Tuning a minibinder against peptide methionine sulfoxide reductase MsrA

The surface that this binder covers on MsrA is a patch of loops and helices, where tryptophan and tyrosine rings lie among cysteines and charged side chains. The target, a peptide methionine sulfoxide reductase from the Terrabacteria group, belongs to a family of enzymes that repair oxidized methionine. The binder is a helical protein of 79 residues. All structures and outcomes here come from computational prediction, and none from a laboratory measurement.

Target sequence: MKEIYLAGGCFWGVEAYYKRIDGVVDTEVGYANSRMESPSYKEVCTGRTDAAETVKIIYDEEKITLEEILKALFKVIDPTLINRQGPDIGSQYRSGIYYTDEGDRETIEKFIENVKGDYKMPIATEVMKLENFYEAEEYHQDYLDKNPDGYCHIKL

Starting binder sequence: MKRRSVKELAERFERYLEEDDEIAEELFEEVVDKLERYRDGEVELSEEEREEAMKMAYHLLKYLALSEKAEELQKRLRR

The predicted pose of the binder on its target:
């Protein structure tokens, strides 16, 4: 089992999307790379925490590769947008790929290099080692499973 | 409903962010009304104003769902 942390706009939609992918074993939504310890949803919205809404993904590397996970992300976000996805505007909605295994960095960087020519604008998706991750409130977890008609920026 | 400018709504939104949860529902309704009237051609908004209103609306939509859940938990704790 391996983990990767993905930001692609509102984490309700990103979580719901990945839960439907074979080889994804578990998901958790939260706030990544925050300047503030354990920020609330409202605190994140101020922009002062610089946190990104992020999904922790646990996947079975024998069923799905990191490259396939990253391809899946870029199918449903616009990776050239800065501090927004869909109708959601703010630094918390920036795209990002945050790794905890240093061995994944080369795979991620190669992925970005291979796909950048497909876009008219530079890739803005942030690539860095995860600095921290704070679990979001329980009602955010599995939100679209609990609320199927809820807001989703991704076409599922 | 009071029909404020986008600038006035943004000022109220900043107060809501800093301290005042009590205005969140009213503010949501005001911002949505502005966006609906823009869609219907009843008011004009600059691109910047439209984006500001959208930002507020989508945040408040998600916050009010959270607020309902937090309020529920508080009620349980008071028992």
């Amino acid at each position: 089992m391996k983990e990767i942390y993905l930001a692609g706009g509102c984490f309700w939609g990103v979580e719901a999307y990945y839960k439907r992918i074979d080889g994804v074993v578990d998901t958790e939504v939260g706030y990544a790379n925050s300047r503030m310890e354990s920020p609330s949803y409202k605190e994140v919205c101020t922009g002062r925490t610089d946190a990104a809404e992020t999904v922790k993904i646990i996947y079975d590397e024998e069923k799905i590769t990191l490259e396939e996970i990253l391809k899946a992300l870029f199918k449903v976000i616009d990776p050239t947008l800065i501090n927004r996805q869909g109708p959601d505007i703010g630094s918390q909605y920036r795209s990002g790929i945050y790794y905890t295994d240093e061995g994944d960095r080369e795979t991620i960087e190669k992925f970005i290099e291979n796909v950048k020519g497909d876009y008219k604008m530079p890739i803005a998706t942030e690539v860095m080692k995860l600095e921290n991750f704070y679990e979001a409130e329980e009602y955010h977890q599995d939100y679209l499973d609990k609320n199927p008609d809820g807001y989703c920026h991704i076409k599922l | 409903m009071k029909r404020r400018s986008v600038k006035e709504l943004a000022e109220r939104f900043e107060r809501y962010l800093e301290e005042d949860d009590e205005i969140a529902e009213e503010l949501f309704e005001e911002v949505v009304d502005k966006l609906e009237r823009y869609r219907d051609g009843e008011v004009e908004l600059s691109e910047e104003e439209r984006e500001e209103a959208m930002k507020m609306a989508y945040h408040l939509l998600k916050y009010l769902a959270l607020s309902e859940k937090a309020e529920e938990l508080q009620k349980r704790l008071r028992r």

Each mutant is made from, and compared with, the best design so far, called the parent. The first parent is the starting binder, which meets the target mainly through its first and third helices.

The first mutation, F13L, is in helix 1, where the binder's Phe13 rests against the target's Cys45. The result is a predicted loss. The mutant cannot be placed on the target with confidence, so its contacts are unknown. Leucine is hydrophobic too, but it is shorter and lacks a flat ring, which may matter beside a cysteine sulfur.

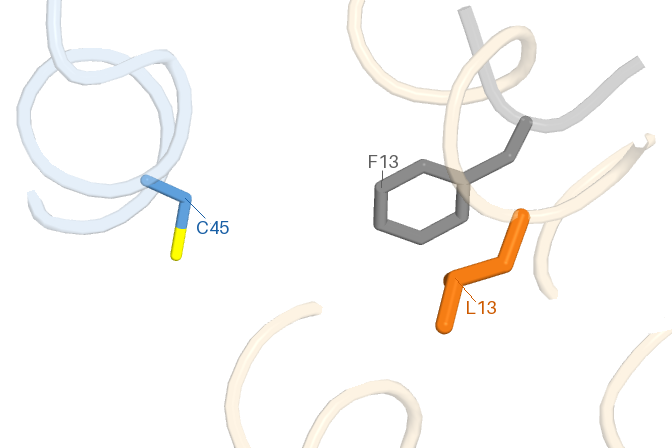
F13L beside the target's Cys45, with the old side chain in gray, the new one in orange and the target in blue. In every panel, a dashed line is a polar contact in that particular model; some don't hold up in repeat predictions, and the text doesn't count them.

L66E puts an acid in the loop after helix 3, where the binder's Leu66 only grazes the target's Tyr139. This also brings a predicted loss, with no reliable binding arrangement. A light contact can still restrict the choice of residue: a carboxylate is costly to strip of water, and may sit poorly at this aromatic edge.

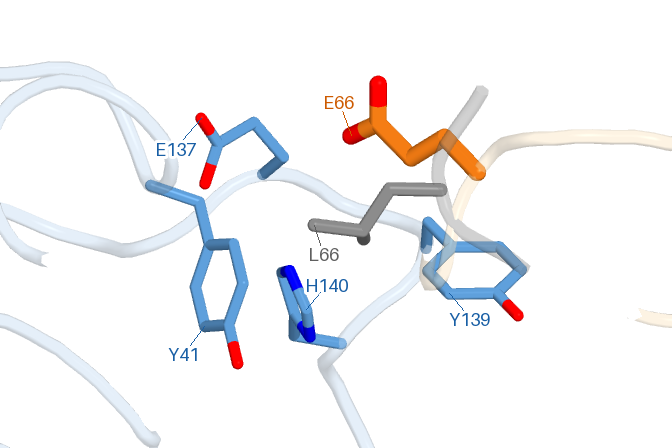
L66E with the target's Tyr41, Glu137, Tyr139 and His140.

K62V changes the binder's Lys62, in helix 3. This lysine lies against the target's Trp12, Tyr41, Tyr93 and Tyr151, forms a salt bridge with Asp88 and hydrogen bonds to Tyr93. A loss is predicted, and the mutant's position on the target is uncertain. Lysine offers a long hydrocarbon stem to the rings and a positive tip to the acid. Short, uncharged valine probably fills neither role.

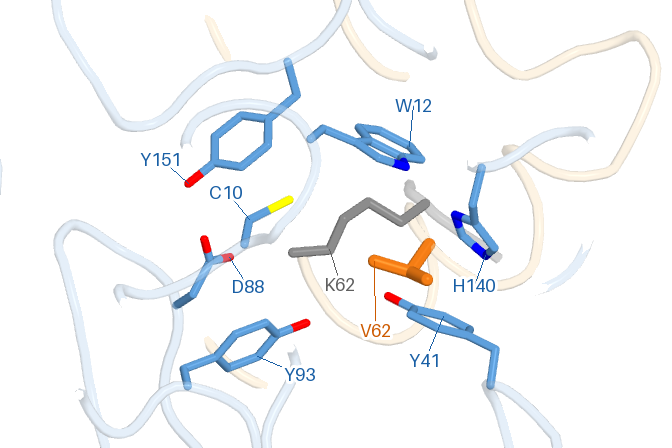
K62V overlaid on the parent's pose, among target residues including Trp12, Tyr41, Asp88 and Tyr93.

The next mutant combines L17K, L66S and K69I. In the parent, Leu17 of helix 1 leans on the target's Cys45, Leu66 brushes the target's Tyr139, and Lys69 of helix 4 makes no lasting contact. Together they give a predicted loss and no dependable model of the complex. Making both leucines polar could remove useful hydrophobic surface, but the mutations cannot be judged separately.

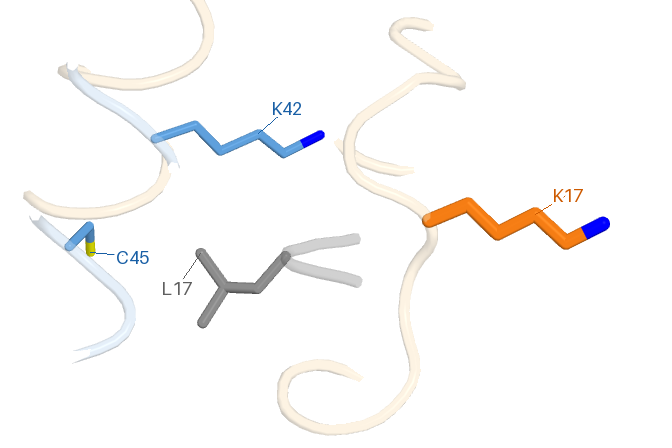
L17K overlaid on the parent's pose, near the target's Lys42 and Cys45.

E71R reverses a charge in helix 4, where the binder's Glu71 has no regular contact with the target. The outcome is a large predicted gain, and this mutant becomes the parent. Arg71 has no regular partner either, but contacts appear along the binder's helix 3: Met54 meets the target's Pro87, Leu61 meets the target's Trp12, and His59 gains a backbone hydrogen bond with the target's Tyr41. Direct contact at position 71 does not explain the result. The change in charge may help the whole binder settle against the site.

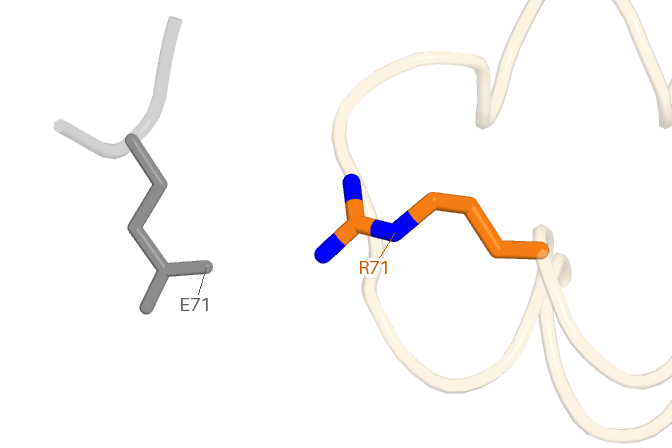
E71R with the earlier binder overlaid on the new pose, and no target residue near enough to draw.

With Arg71 in place, D21N, E51M and R78Y are made together. The binder's Asp21 lightly touches the target's Lys42, its Glu51 pairs with the target's Arg84 and lies against Ile89, and its Arg78 hydrogen bonds to the target backbone at Asp149. The predicted loss is large, leaving no trustworthy pose. Each mutation removes a charge near an oppositely charged target residue, so weaker electrostatic attraction is a plausible shared cause.

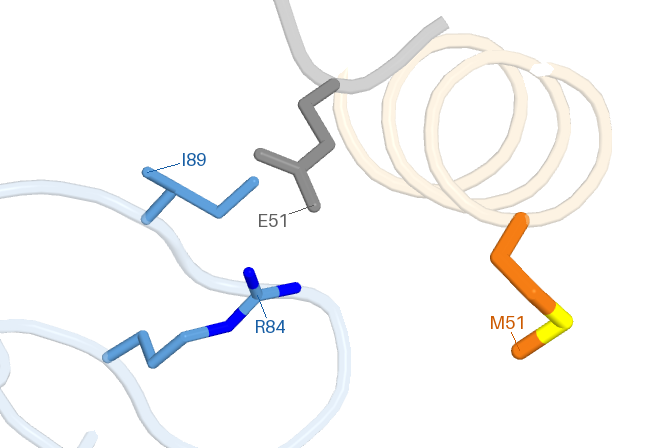
E51M overlaid on the parent's pose, beside the target's Arg84 and Ile89.

H59N alters helix 3, where the binder's His59 sits against the target's Tyr41 and Cys45 and makes the backbone hydrogen bond with Tyr41. It comes out as a predicted loss. Asn59 keeps that bond and the Cys45 contact, and adds a hydrogen bond to the target's Gln92. However, the packing against Tyr41 goes, and the binder's Phe13 and Leu17 both leave Cys45. In this parent, the new polar contact apparently does not repay the lost packing.

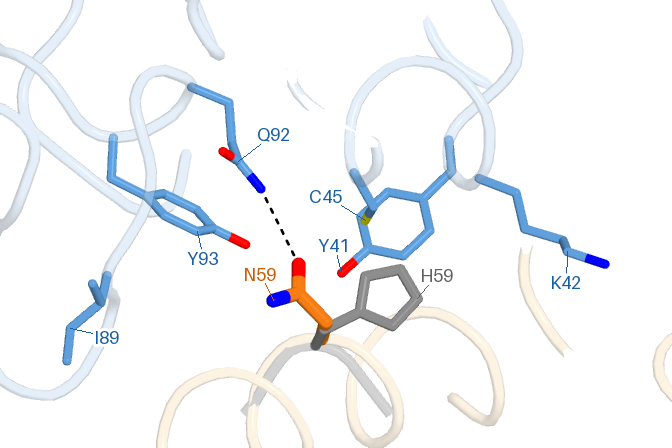
H59N among target residues including Tyr41, Cys45, Gln92 and Tyr93.

Another mutant carries D21N, K55E and L66Y. Beforehand, the binder's Asp21 skims the target's Lys42, its Lys55 in helix 3 lies on the target's Ile89, and its Leu66 now rests against the target's Tyr139. A large loss is predicted, and no clear placement emerges. The charge reversal at position 55 or the added bulk at 66 could be responsible, as could the missing acid at 21.

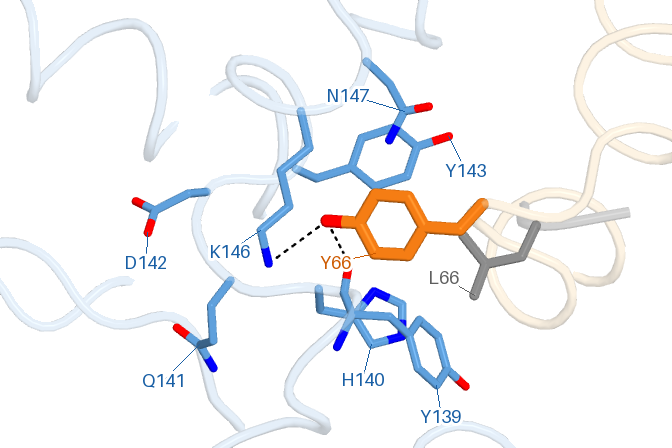
L66Y with nearby target residues, including Tyr139, His140, Tyr143 and Asn147.

Y16W enlarges a ring in helix 1. The binder's Tyr16 lies along the target's Lys42 and shares a backbone hydrogen bond with it. This mutation produces a large predicted loss. No convincing complex is available to explain why, although the bulkier indole may be hard to accommodate among this parent's other side chains.

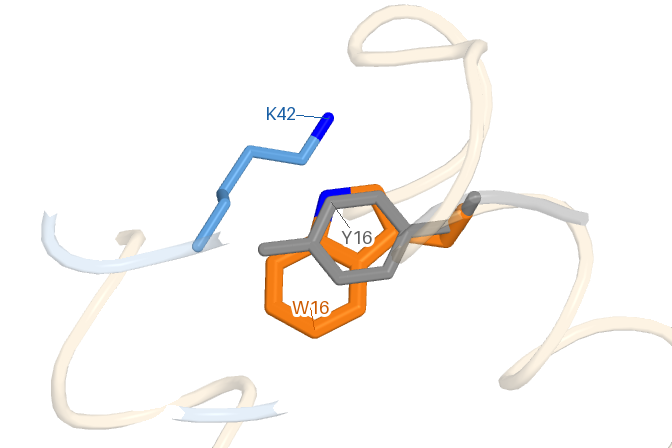
Y16W beside the target's Lys42.

D20Y falls in the loop between helices 1 and 2, where the binder's Asp20 makes only glancing contact with the target's Lys42. Again the predicted loss is large and the pose is unresolved. Aspartate often stabilizes turns and can attract a lysine without touching it closely, and tyrosine may forfeit either benefit.

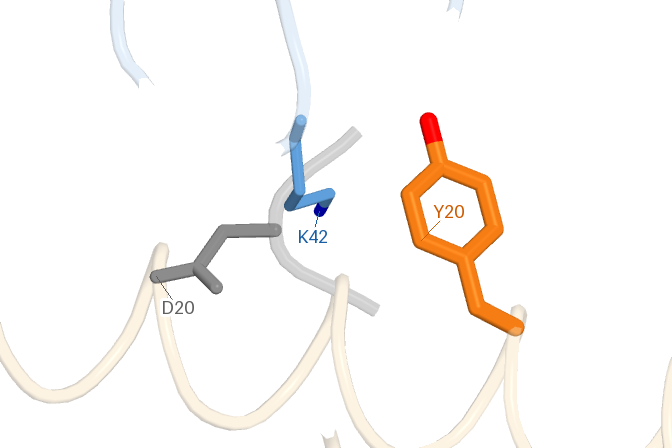
D20Y overlaid on the parent's pose, near the target's Lys42.

F13Y, D21N and R78L are then combined. The original binder residues provide, respectively, packing against the target's Cys45, a faint contact with its Lys42 and a hydrogen bond to its backbone at Asp149. The set gives a large predicted loss, without a well-defined complex. A leucine side chain cannot donate a hydrogen bond as arginine does, which is one possible cause, but the result does not isolate any of the three mutations.

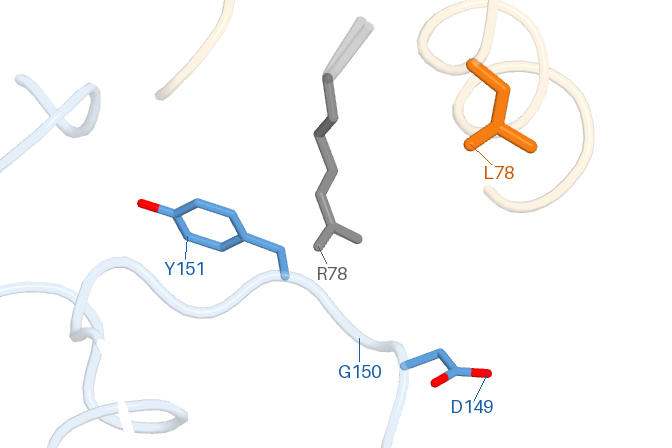
R78L overlaid on the parent's pose, with the target's Asp149, Gly150 and Tyr151.

H59W returns to the binder histidine that nestles against the target's Tyr41 and Cys45. The prediction is a large loss. Trp59 retains the backbone hydrogen bond with Tyr41, touches the target's Cys45, Gln92 and Tyr93, and hydrogen bonds to the target backbone at Ile89. Meanwhile the binder's Phe13 leaves Cys45, and its Leu17 leaves both Cys45 and the adjacent Thr46. The big ring seems to make its contacts at the expense of helix 1, which shows why a mutation must be read across the whole interface.

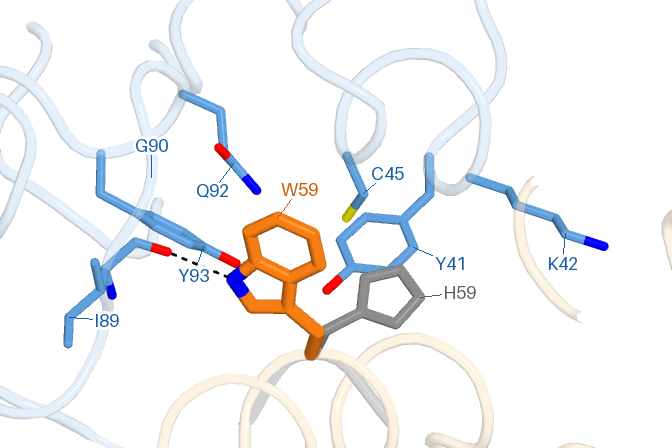
H59W among target residues including Tyr41, Cys45, Ile89, Gln92 and Tyr93.

L17Y, E18D and D21N cluster around the end of helix 1 and the start of helix 2. The parent's Leu17 covers the target's Cys45 and Thr46, its Glu18 forms a salt bridge with the target's Arg48, and its Asp21 just reaches the target's Lys42. A large predicted loss follows, with the binder's placement in doubt. Tyrosine may crowd the leucine's site, and aspartate may fall short of Arg48. Every mutant containing D21N has fared badly so far, which casts suspicion on it, though it has always had company.

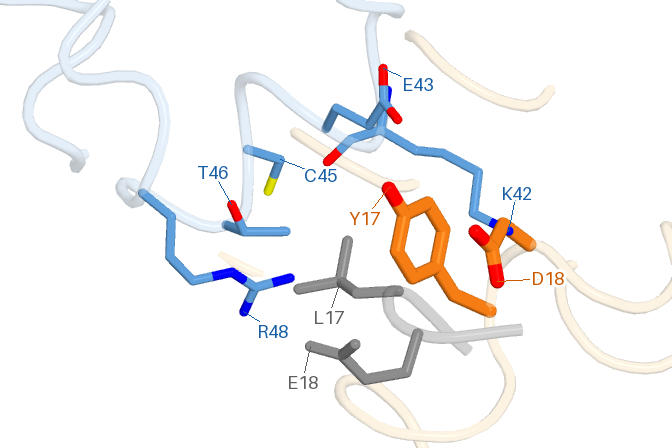
L17Y and E18D overlaid on the parent's pose, near target residues including Cys45, Thr46 and Arg48.

K62L revisits the binder's Lys62. In this parent it touches the target's Cys10, Trp12 and Tyr41, pairs with Asp88, hydrogen bonds to Tyr93 and has a backbone hydrogen bond with Tyr139. Leucine incurs a large predicted loss and yields no credible pose. Since valine also lost ground, hydrophobic character alone appears insufficient. The pocket probably calls for lysine's reach and charged tip.

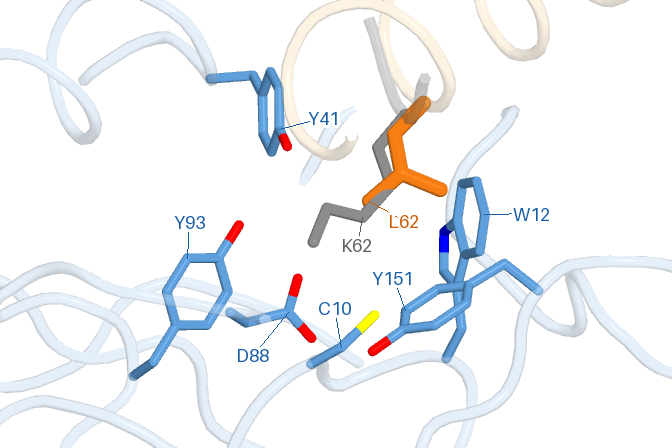
K62L overlaid on the parent's pose, among target residues including Cys10, Trp12, Asp88 and Tyr93.

Y58V, L66F and Q74M span helix 3, the following loop and helix 4. The binder's Tyr58 lies against the target's Pro87 and Tyr151, its Leu66 meets the target's Tyr139, and its Gln74 brushes the target loop from Asp149 to Tyr151. This combination registers a predicted loss. Val58 keeps the tyrosine's partners, but Phe66 finds no stable contact and Met74 only grazes Tyr151. Elsewhere, the binder's Leu17 leaves the target's Thr46, and its Lys62 switches from the target's Asp88 to Glu53. That switch suggests a less favorable seating, though its cause cannot be assigned to one mutation.

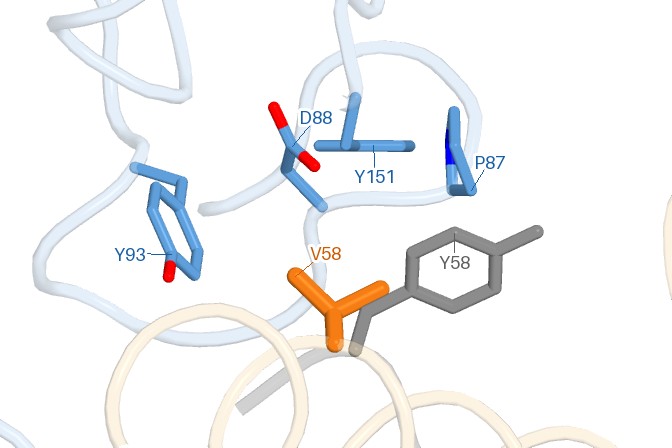
Y58V with the target's Pro87, Asp88, Tyr93 and Tyr151.

The next mutant combines Y16W, E19G and H59N. The parent's Tyr16 lies along the target's Lys42, and both it and the binder's loop residue Glu19 have backbone hydrogen bonds with that lysine. The binder's His59 sits against the target's Tyr41 and Cys45. The result is a predicted gain, and all three mutations pass into the new parent.

Trp16 preserves the tyrosine's contacts, while Gly19 only skims Lys42. Asn59 keeps the Cys45 contact and the backbone bond with Tyr41, and hydrogen bonds to the target's Gln92 and Tyr93. The binder's Arg71 now bonds to the target's Asn147, although its Phe13 leaves Cys45 and its Glu18 loses the salt bridge to the target's Arg48. Y16W and H59N each gave a predicted loss alone, so their effects depend on context. Glycine may loosen the loop enough to accommodate them, but E19G has not been tested by itself.

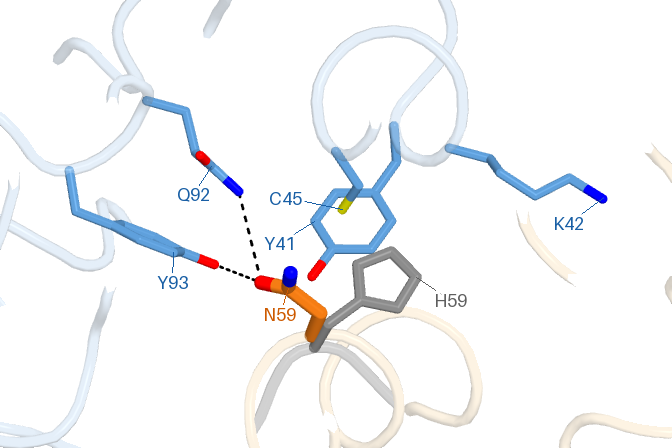
H59N with the target's Tyr41, Lys42, Cys45, Gln92 and Tyr93.

F13Y adds a hydroxyl to the binder's Phe13, which in the current parent has no persistent contact with the target. A gain is predicted, and the mutation is kept. Tyr13 lightly touches the target's Cys45, while the binder's Asn59 gives up its hydrogen bond to the target's Gln92. These small changes do not readily explain the gain. Tyrosine preserves the ring that leucine lacked, and its hydroxyl may suit a partly exposed position. The earlier loss involving F13Y came with two other mutations and a different parent.

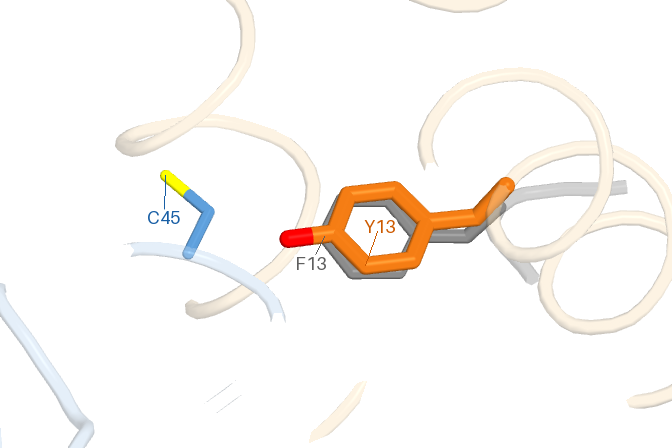
F13Y beside the target's Cys45.

This last mutant is the best design overall. It carries F13Y, Y16W, E19G, H59N and E71R, shows a large predicted gain over the starting binder, and has a confidently modelled interface.

Final binder sequence: MKRRSVKELAERYERWLEGDDEIAEELFEEVVDKLERYRDGEVELSEEEREEAMKMAYNLLKYLALSEKARELQKRLRR

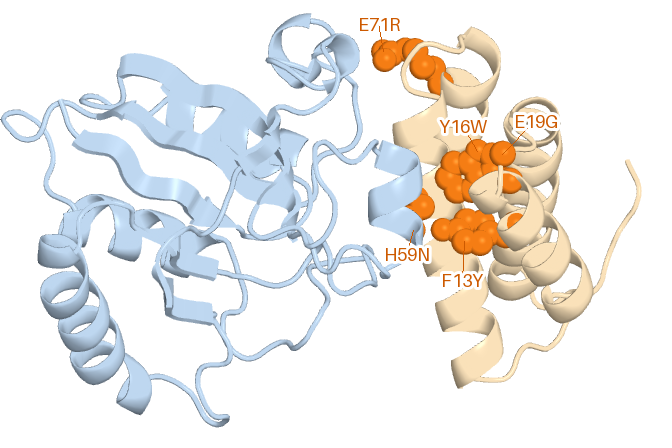
The whole final complex, with the target in pale blue, the binder in pale orange and the side chains that differ from the start as orange spheres.

Against this target, the predictions favor a binder anchored by helix 3, with a lysine at position 62 that reaches among the target's Trp12, Tyr41 and Tyr93 to pair with Asp88. Around it, the binder's Met54, Tyr58, Leu61, Ala65 and Leu66 cover the target's Pro87 and aromatic rings. Helix 1 supplies an aromatic residue at 16 along the target's Lys42 and a leucine at 17 over the target's Cys45 and Thr46, with a ring preferred at 13. Small, polar Asn59 is favored in the company of Trp16 and Gly19, so these three binder residues are best carried as a set.

At the rim, the predictions favor arginine over glutamate at binder position 71, which ends up hydrogen bonded to the target's Tyr143 and Asn147. They also support keeping the binder's Asp21, Glu51 and Arg78 opposite the target's Lys42, Arg84 and Asp149 backbone, respectively, although that evidence comes from combined mutations. The changes to avoid in the binder are a hydrophobic replacement for Lys62, tryptophan at 59, leucine at 13, tyrosine at 20 and an acid at 66.